The target was a DUF5335 family protein from an Anaerolineae bacterium, possibly a single domain of it. The site comprised its N-terminal segment, including a short helix, and an adjoining surface of β-strands. The binder was a nanobody (VHH).

Target sequence: MMNDAGLDHNDMIMSSDWSSFLANLVQSHQGRMVAIERNNDSLLQNPPDQGAPLQAIELRSRHKQPHLIITTAAQTYTIEAPNLIWAIRSEHGELIAVEILDGQERSTVMRFVDG

Starting binder: QVQLVESGGGLVQAGGSLRLSCTASGYIEGIYAMAWYRQAPGKERELVAAIMSKGKTNYADSVKGRFTISRDNTKNTVSLQMDSLKPEDTAVYYCNAFKRNPDSFRTTGFWGQGTQVTVSS

The predicted pose of the binder on its target:
């Protein structure tokens, strides 16, 4: 049933680990080119080869509700009430994308698109 | 698509135990994780436990040490052993399965119909 070797390298990041995961991600990958796609953005998409440099990812708490904010050199993306974070890795363990699902099951994917 | 059927819910006294079961059928190729969520009346649905294809497990803090998630791939079944039950565990429990679209990295979730667990004081 659950036996897809390519998918065995994906990690569900529990909410108690979000702050440390995101801090380490930014520390290790700041300045790398990222493309951000949301559920309904696939129609217009950014050219796949461009992206923008990652500058910051912040997790803020307002009234005990988390807000996740991704800042690139091109723009800022806000995800209110993130519910689930997936780290998507290659066979060799390299982080290739992060998927964030919010409380309305909207998906935001941040993909590393070559430096 | 994927169909998920939960069983094993019921009424139990505080301190008791229940074992929930979830069987997957249909187009189950590509499921890389399964989880149990619960929803109490007037509350949002919350993740309780998850198990990955290689067997890694994750638990909500409120159930650690009391609940154990396990799987049987030969029967396409995931189970939740719930021990030391408290009235606060009263909820509808839902089985959930995750597939990822390899082209977009997006996750698709499939849900069962839910099974009621009621813990009396």
């Amino acid at each position: 049933m659950m036996n897809d070797a390519g998918l065995d390298h994906n990690d569900m990041i529990m909410s108690s680990d979000w702050s440390s995961f995101l801090a380490n991600l930014v520390q290790s990958h700041q300045g790398r080119m990222v493309a951000i796609e949301r559920n309904n953005d696939s129609l217009l998409q950014n050219p796949p080869d461009q992206g923008a440099p990652l500058q910051a990812i912040e997790l803020r708490s307002r009234h005990k509700q988390p807000h996740l904010i991704i800042t690139t050199a091109a723009q800022t993306y806000t995800i209110e009430a993130p519910n689930l974070i997936w780290a998507i890795r290659s066979e060799h363990g390299e982080l290739i994308a992060v998927e964030i699902l919010d409380g309305q099951e909207r998906s935001t994917v941040m993909r590393f698109v070559d430096g | 698509q994927v169909q998920l059927v939960e069983s094993g819910g019921g009424l139990v006294q505080a301190g008791g135990s229940l074992r929930l079961s979830c069987t997957a059928s249909g187009y189950i190729e590509g499921i890389y994780a399964m989880a149990w969520y619960r929803q109490a009346p007037g509350k949002e649905r919350e993740l309780v436990a998850a198990i990955m294809s290689k067997g890694k497990t994750n638990y909500a803090d409120s159930v650690k040490g009391r609940f154990t998630i396990s799987r049987d791939n030969t029967k396409n079944t995931v189970s939740l052993q719930m021990d030391s039950l408290k009235p606060e565990d009263t909820a509808v429990y839902y089985c959930n399965a995750f597939k990822r679209n390899p082209d977009s990295f997006r996750t698709t979730g499939f849900w069962g119909q839910g099974t009621q667990v009621t813990v009396s004081s």

All structures and binding outcomes were predictions from modelled interfaces, not measurements. Residues were numbered sequentially along each chain rather than by an antibody scheme.

Initially, the binder's CDR1 and CDR2 lay against the target's N-terminal segment, and binder Y32, M52 and F98 gathered around target W86. In CDR3, F105 covered a patch around target I88, and T107 hydrogen-bonded to target E99. Each round mutated the running best, which was replaced only when a variant improved on it.

In round 1, T107W appeared highly detrimental to predicted binding. Binder T107 had bonded to target E99 through both backbone and side chain, whereas the variant could not be placed reliably. Tryptophan lacks the hydroxyl and was probably too bulky for this close approach.

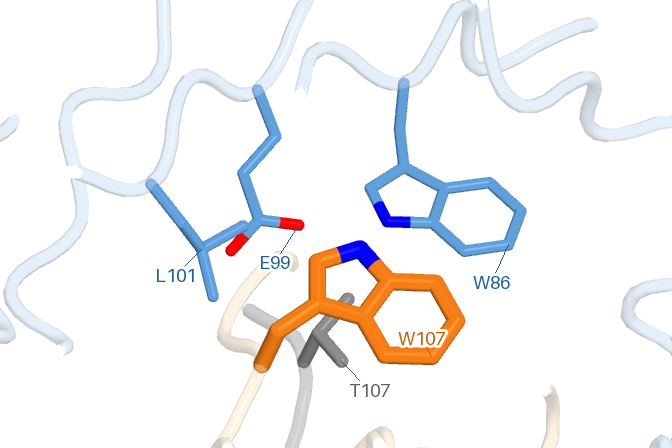
T107W with target W86, E99 and L101; the old side chain is gray, the new one orange and target residues blue. The close-ups each come from a single predicted structure, whose polar contacts are dashed; the text counts only contacts that most of the models share.

In round 2, S53T yielded a binder expected to grip about as firmly as the running best. In CDR2, S53 had touched target M2 and hydrogen-bonded to D8. Threonine kept no stable contact, suggesting that these interactions contributed little.

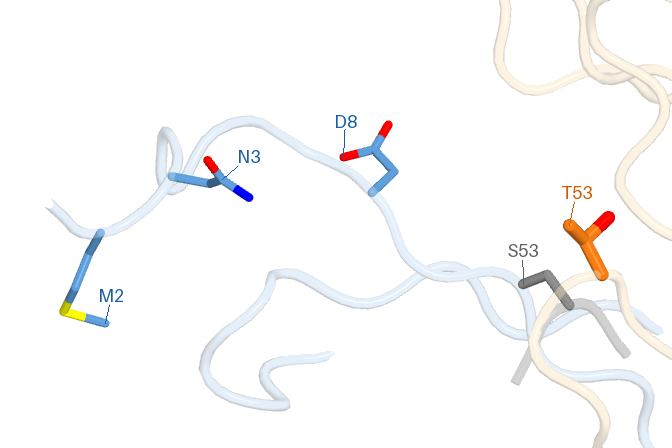
S53T with target M2, N3 and D8.

Round 3, F105M, registered no appreciable change in modelled binding. Methionine retained target A97 and R111 but left I88 and I96. New contacts from binder Y37 to target N83 and binder R106 to the target E37 backbone may have compensated.

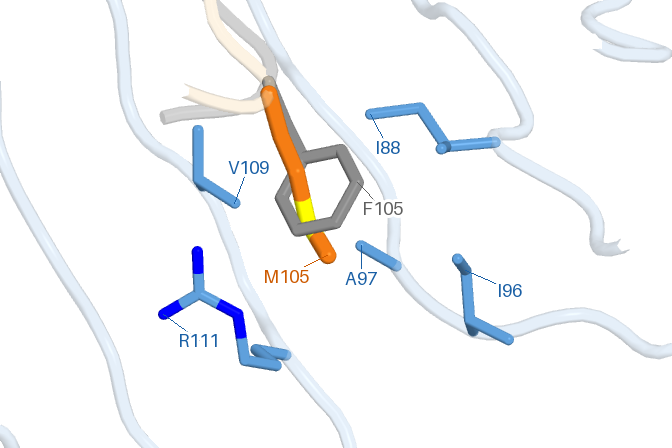
F105M with target I88, I96, A97 and R111.

With T107R in round 4, the binder was predicted to bind more loosely. No dependable pose emerged. Although arginine could in principle pair with target E99, its long side chain apparently could not replace threonine's short-range hydrogen bonding.

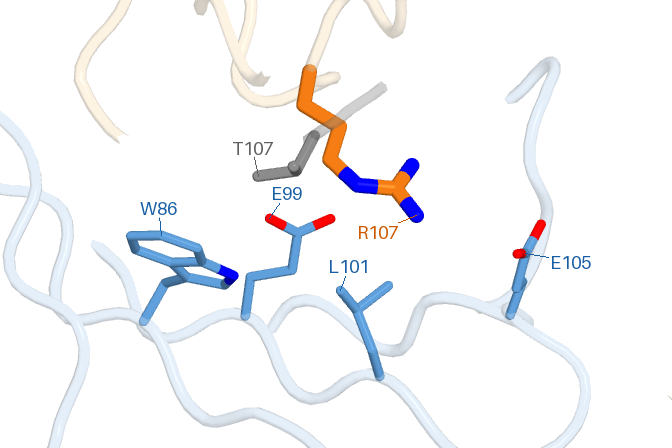
T107R with target W86, E99, L101 and E105.

In round 5, F98I appeared inconsequential for computed binding. This CDR3 position kept target W86 but lost M12 and L84, while binder W111 gained target E105 and some contacts with target M1 and I88 lapsed. The aromatic ring seemed dispensable.

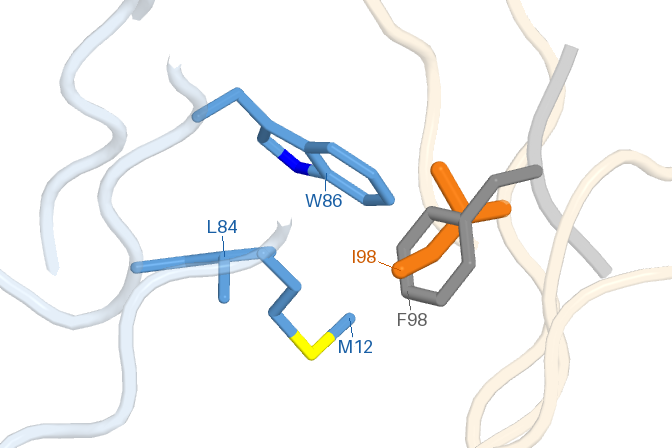
F98I with target M12, L84 and W86.

In round 6, G30V with R106G yielded a weaker predicted grip. Binder G30, in CDR1, had made no lasting contact, whereas R106 had hydrogen-bonded to target R38, N39 and S107. Glycine may have loosened CDR3, but the variant's pose was uncertain and neither mutation was tested alone.

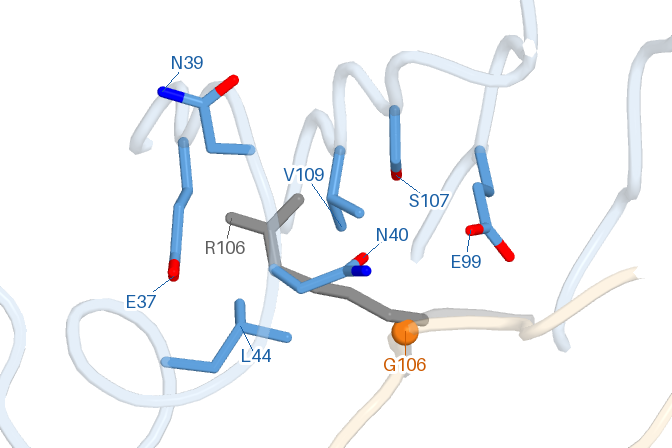
R106G with target E37, N39, S107 and V109.

Round 7 combined I31H, K54V, R106I and T107N, and registered a large regression in modelled binding. The replaced residues had engaged target M2, D8, N39 and E99, respectively, and no credible arrangement remained. Loss of the hydroxyl at binder position 107 fitted the earlier results, although the other mutations could have contributed.

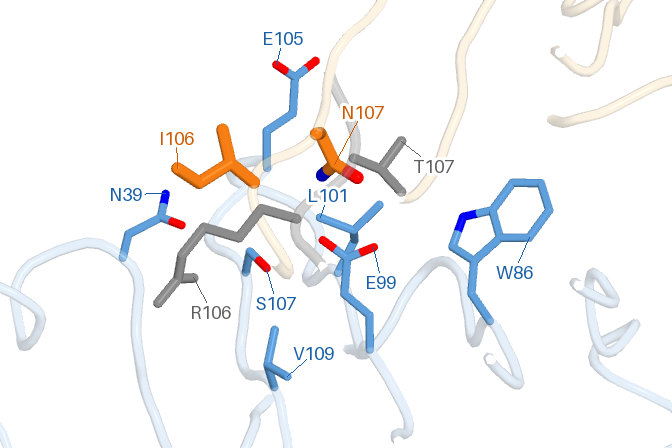
R106I and T107N, laid onto the earlier pose, with target N39, W86, E99 and S107.

With A33W and K56E in round 8, the binder was predicted to bind far more loosely, and its placement was unresolved. Binder A33 had only grazed target M2 and W86, perhaps in a space too small for tryptophan. K56E put a negative charge where lysine had formed a salt bridge with target D11. Either could have been responsible.

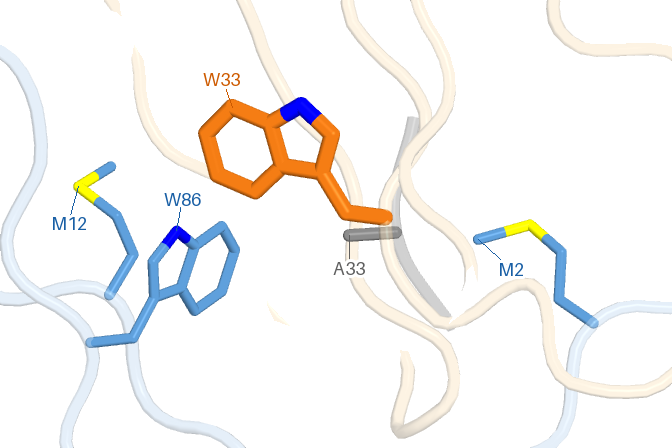
A33W with target M2, M12 and W86.

In round 9, Y32W appeared neutral for predicted binding. The larger CDR1 ring stayed on target W86 and also reached N10, while binder R106 lost a hydrogen bond to target S107. Extra aromatic surface brought no evident net benefit.

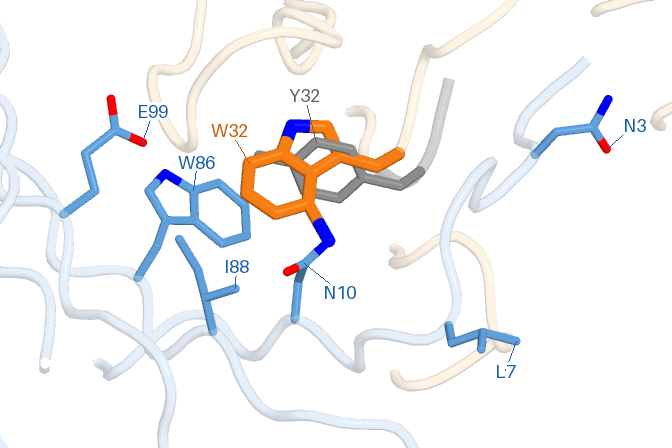
Y32W with target L7, N10 and W86.

In round 10, I31V, S104K, F105L and R106K yielded a binder expected to grip less firmly. Binder I31 had rested on target M2, and the CDR3 residues had lain around target I88, S107 and V109. Without a trustworthy model of the variant complex, contacts could not explain the decline.

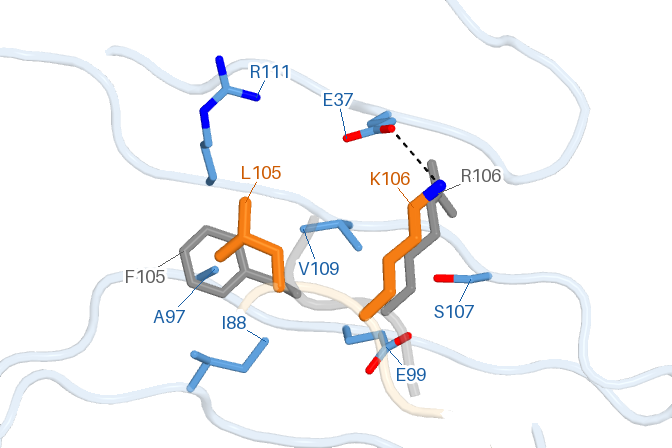
R106K and F105L with target E37, I88, S107 and V109.

Round 11, comprising G30V, S53N, K56R and T107R, was a predicted regression from the running best. It too lacked a well-defined pose. T107R had been unfavorable alone, so disrupted bonding to target E99 was a plausible explanation.

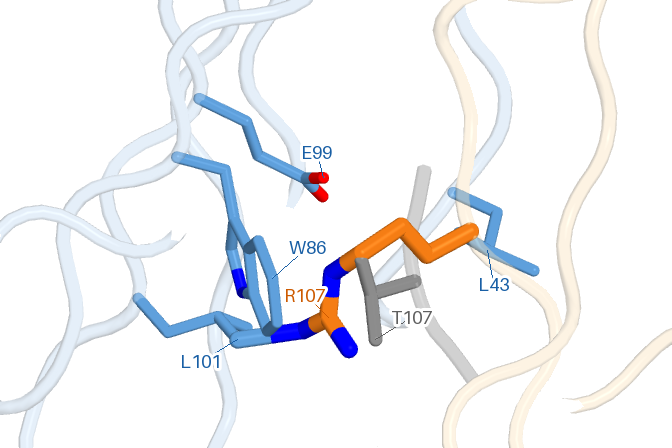
T107R with target L43, W86, E99 and L101.

With F105L alone in round 12, the binder was predicted to bind much like the running best. Leucine kept target I88 and R111 and exchanged I96 and A97 for V109. This patch evidently accepted several hydrophobic shapes, making F105L an unlikely sole cause of the decline in round 10.

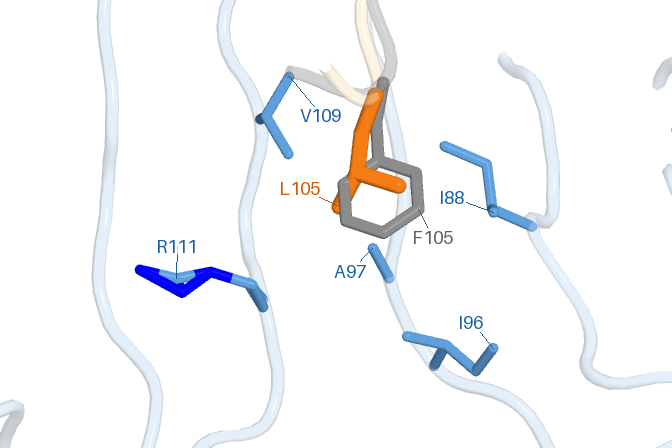
F105L with target I88, I96, A97, V109 and R111.

In round 13, Y32L appeared beneficial to predicted binding and was carried forward. Leucine retained target W86 and added N10. Binder Y37 gained a hydrogen bond to target N83, while some contacts with target M1 and M12 disappeared. Because tryptophan had also reached N10, the benefit more likely reflected the fit of a smaller aliphatic side chain than that contact alone.

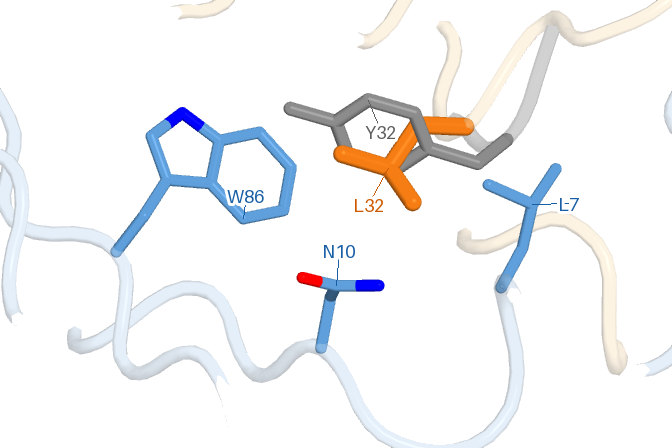
Y32L with target L7, N10 and W86.

In round 14, G30N yielded an essentially unchanged computed grip and was not retained. Neither residue engaged the target consistently. Binder R100 gained a hydrogen bond to target N10 as binder Y37 lost its bond to target N83, possibly an even exchange.

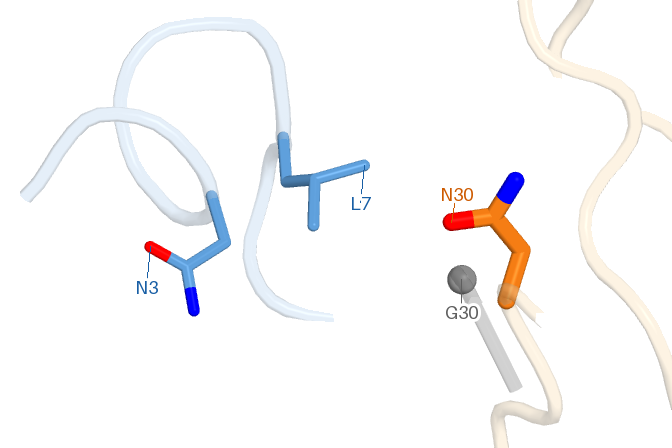
G30N with target N3 and L7.

Round 15 combined G30N, F98N, R106S and T107S, a modelled improvement that became the running best. Binder N30 now touched target L7, and N98 gave up target M12 and L84 but hydrogen-bonded to W86 while still lying against it. Binder S106 barely reached the target, forfeiting arginine's contacts, which by then included a salt bridge with target E37. Binder S107 lost packing on target W86 but preserved the bonds to E99, consistent with a need for a small hydroxyl side chain. Elsewhere, binder A33, M52 and R100 gained contacts with target W86, M12 and N10, respectively. No single mutation could be credited.

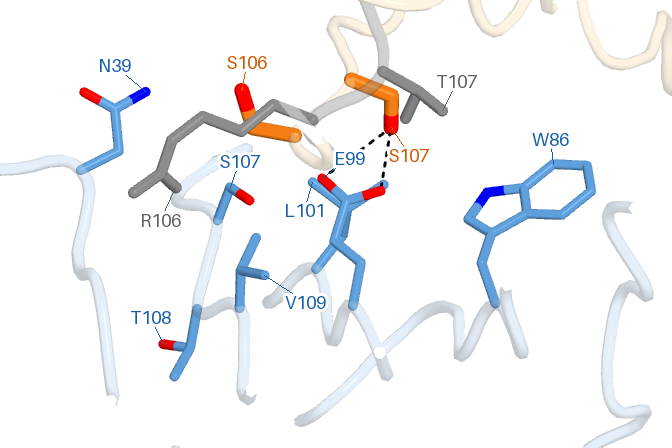
R106S and T107S with target N39, W86, E99, S107 and V109.

With L32I in round 16, predicted binding stayed about the same, and leucine was kept. Isoleucine held target N10 and W86 but not L7, which leucine had by then reached. Binder N98 lost its hydrogen bond to target W86, perhaps offset by binder K54 touching target H9 and binder K56 pairing with target D11.

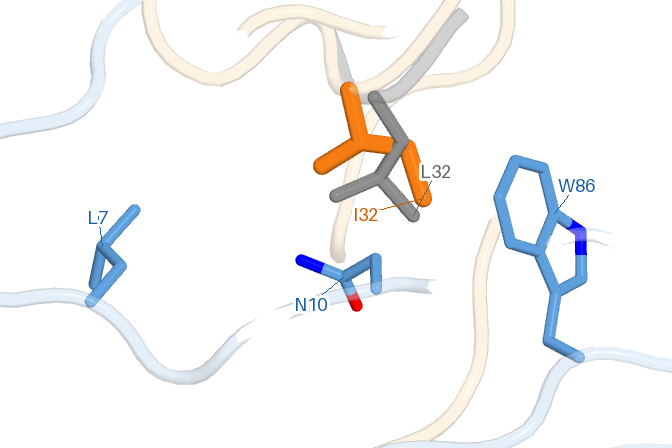
L32I with target L7, N10 and W86.

In round 17, M52L with S53A appeared favorable for computed binding, and both were adopted. Binder L52 contacted target M12 and W86 as methionine had, while A53 settled against target L7, which serine had only brushed. A less flexible leucine and a less polar alanine may have suited this hydrophobic surface, although their effects were not separated.

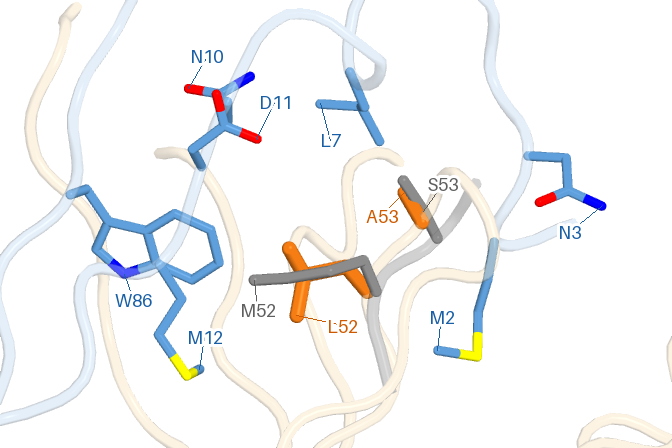
M52L and S53A with target L7, M12 and W86.

In round 18, A53Q, R100V, S104P and S106T yielded a binder expected to grip far less firmly, and were discarded. The nanobody adopted a different pose, losing the contact of binder position 53 with target L7 and the bond from position 100 to target N10. Instead, the Q53 backbone bonded to target E105, and P104 lay on target S15, W18, L59 and P66. Binder V100 and T106 made little or no contact. The new surface apparently did not compensate for the old one.

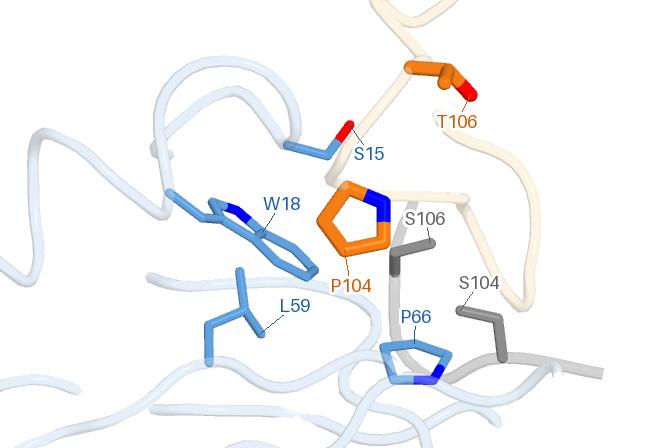
S104P and S106T with target S15, W18, L59 and P66, the old binder laid onto the new pose.

The best design overall came from round 17 and carried G30N, Y32L, M52L, S53A, F98N, R106S and T107S. It was predicted to bind far better than the starting binder, through a confidently modelled interface.

Final binder: QVQLVESGGGLVQAGGSLRLSCTASGYIENILAMAWYRQAPGKERELVAAILAKGKTNYADSVKGRFTISRDNTKNTVSLQMDSLKPEDTAVYYCNANKRNPDSFSSTGFWGQGTQVTVSS

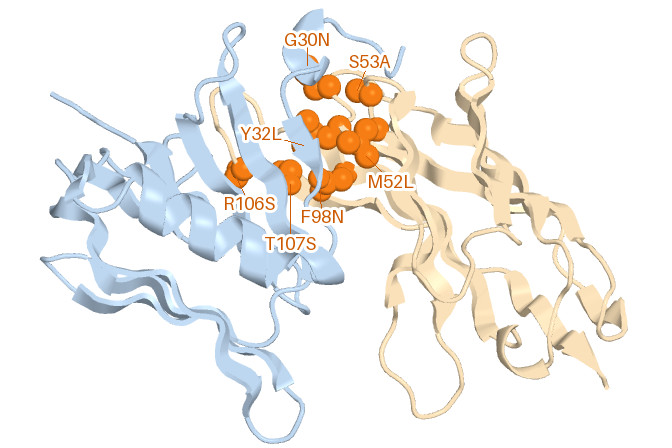
The final complex, with the target pale blue, the binder pale orange and side chains that differ from the start as orange spheres.

Overall, the predictions favored a binder that surrounded target W86 and nearby L7, N10 and M12 with compact side chains: leucine or isoleucine at position 32, leucine at 52, and alanine at 33 and 53. Asparagine at binder position 98 supplied a hydrogen bond to W86, although it, like L52 and A53, was tested only in combination. The clearest preference was for serine or threonine at binder position 107, bonding to target E99. Binder position 105 accepted phenylalanine, leucine or methionine on the patch around target I88 and R111, and position 106 did not require arginine. Around these, binder K54, R71, R100 and W111 made polar contacts with target D11, N3, N10 and E105, respectively. The predictions disfavored large residues at binder position 107, bulk at 33 combined with an acid at 56, and the joint changes at 53, 100, 104 and 106 that shifted the pose.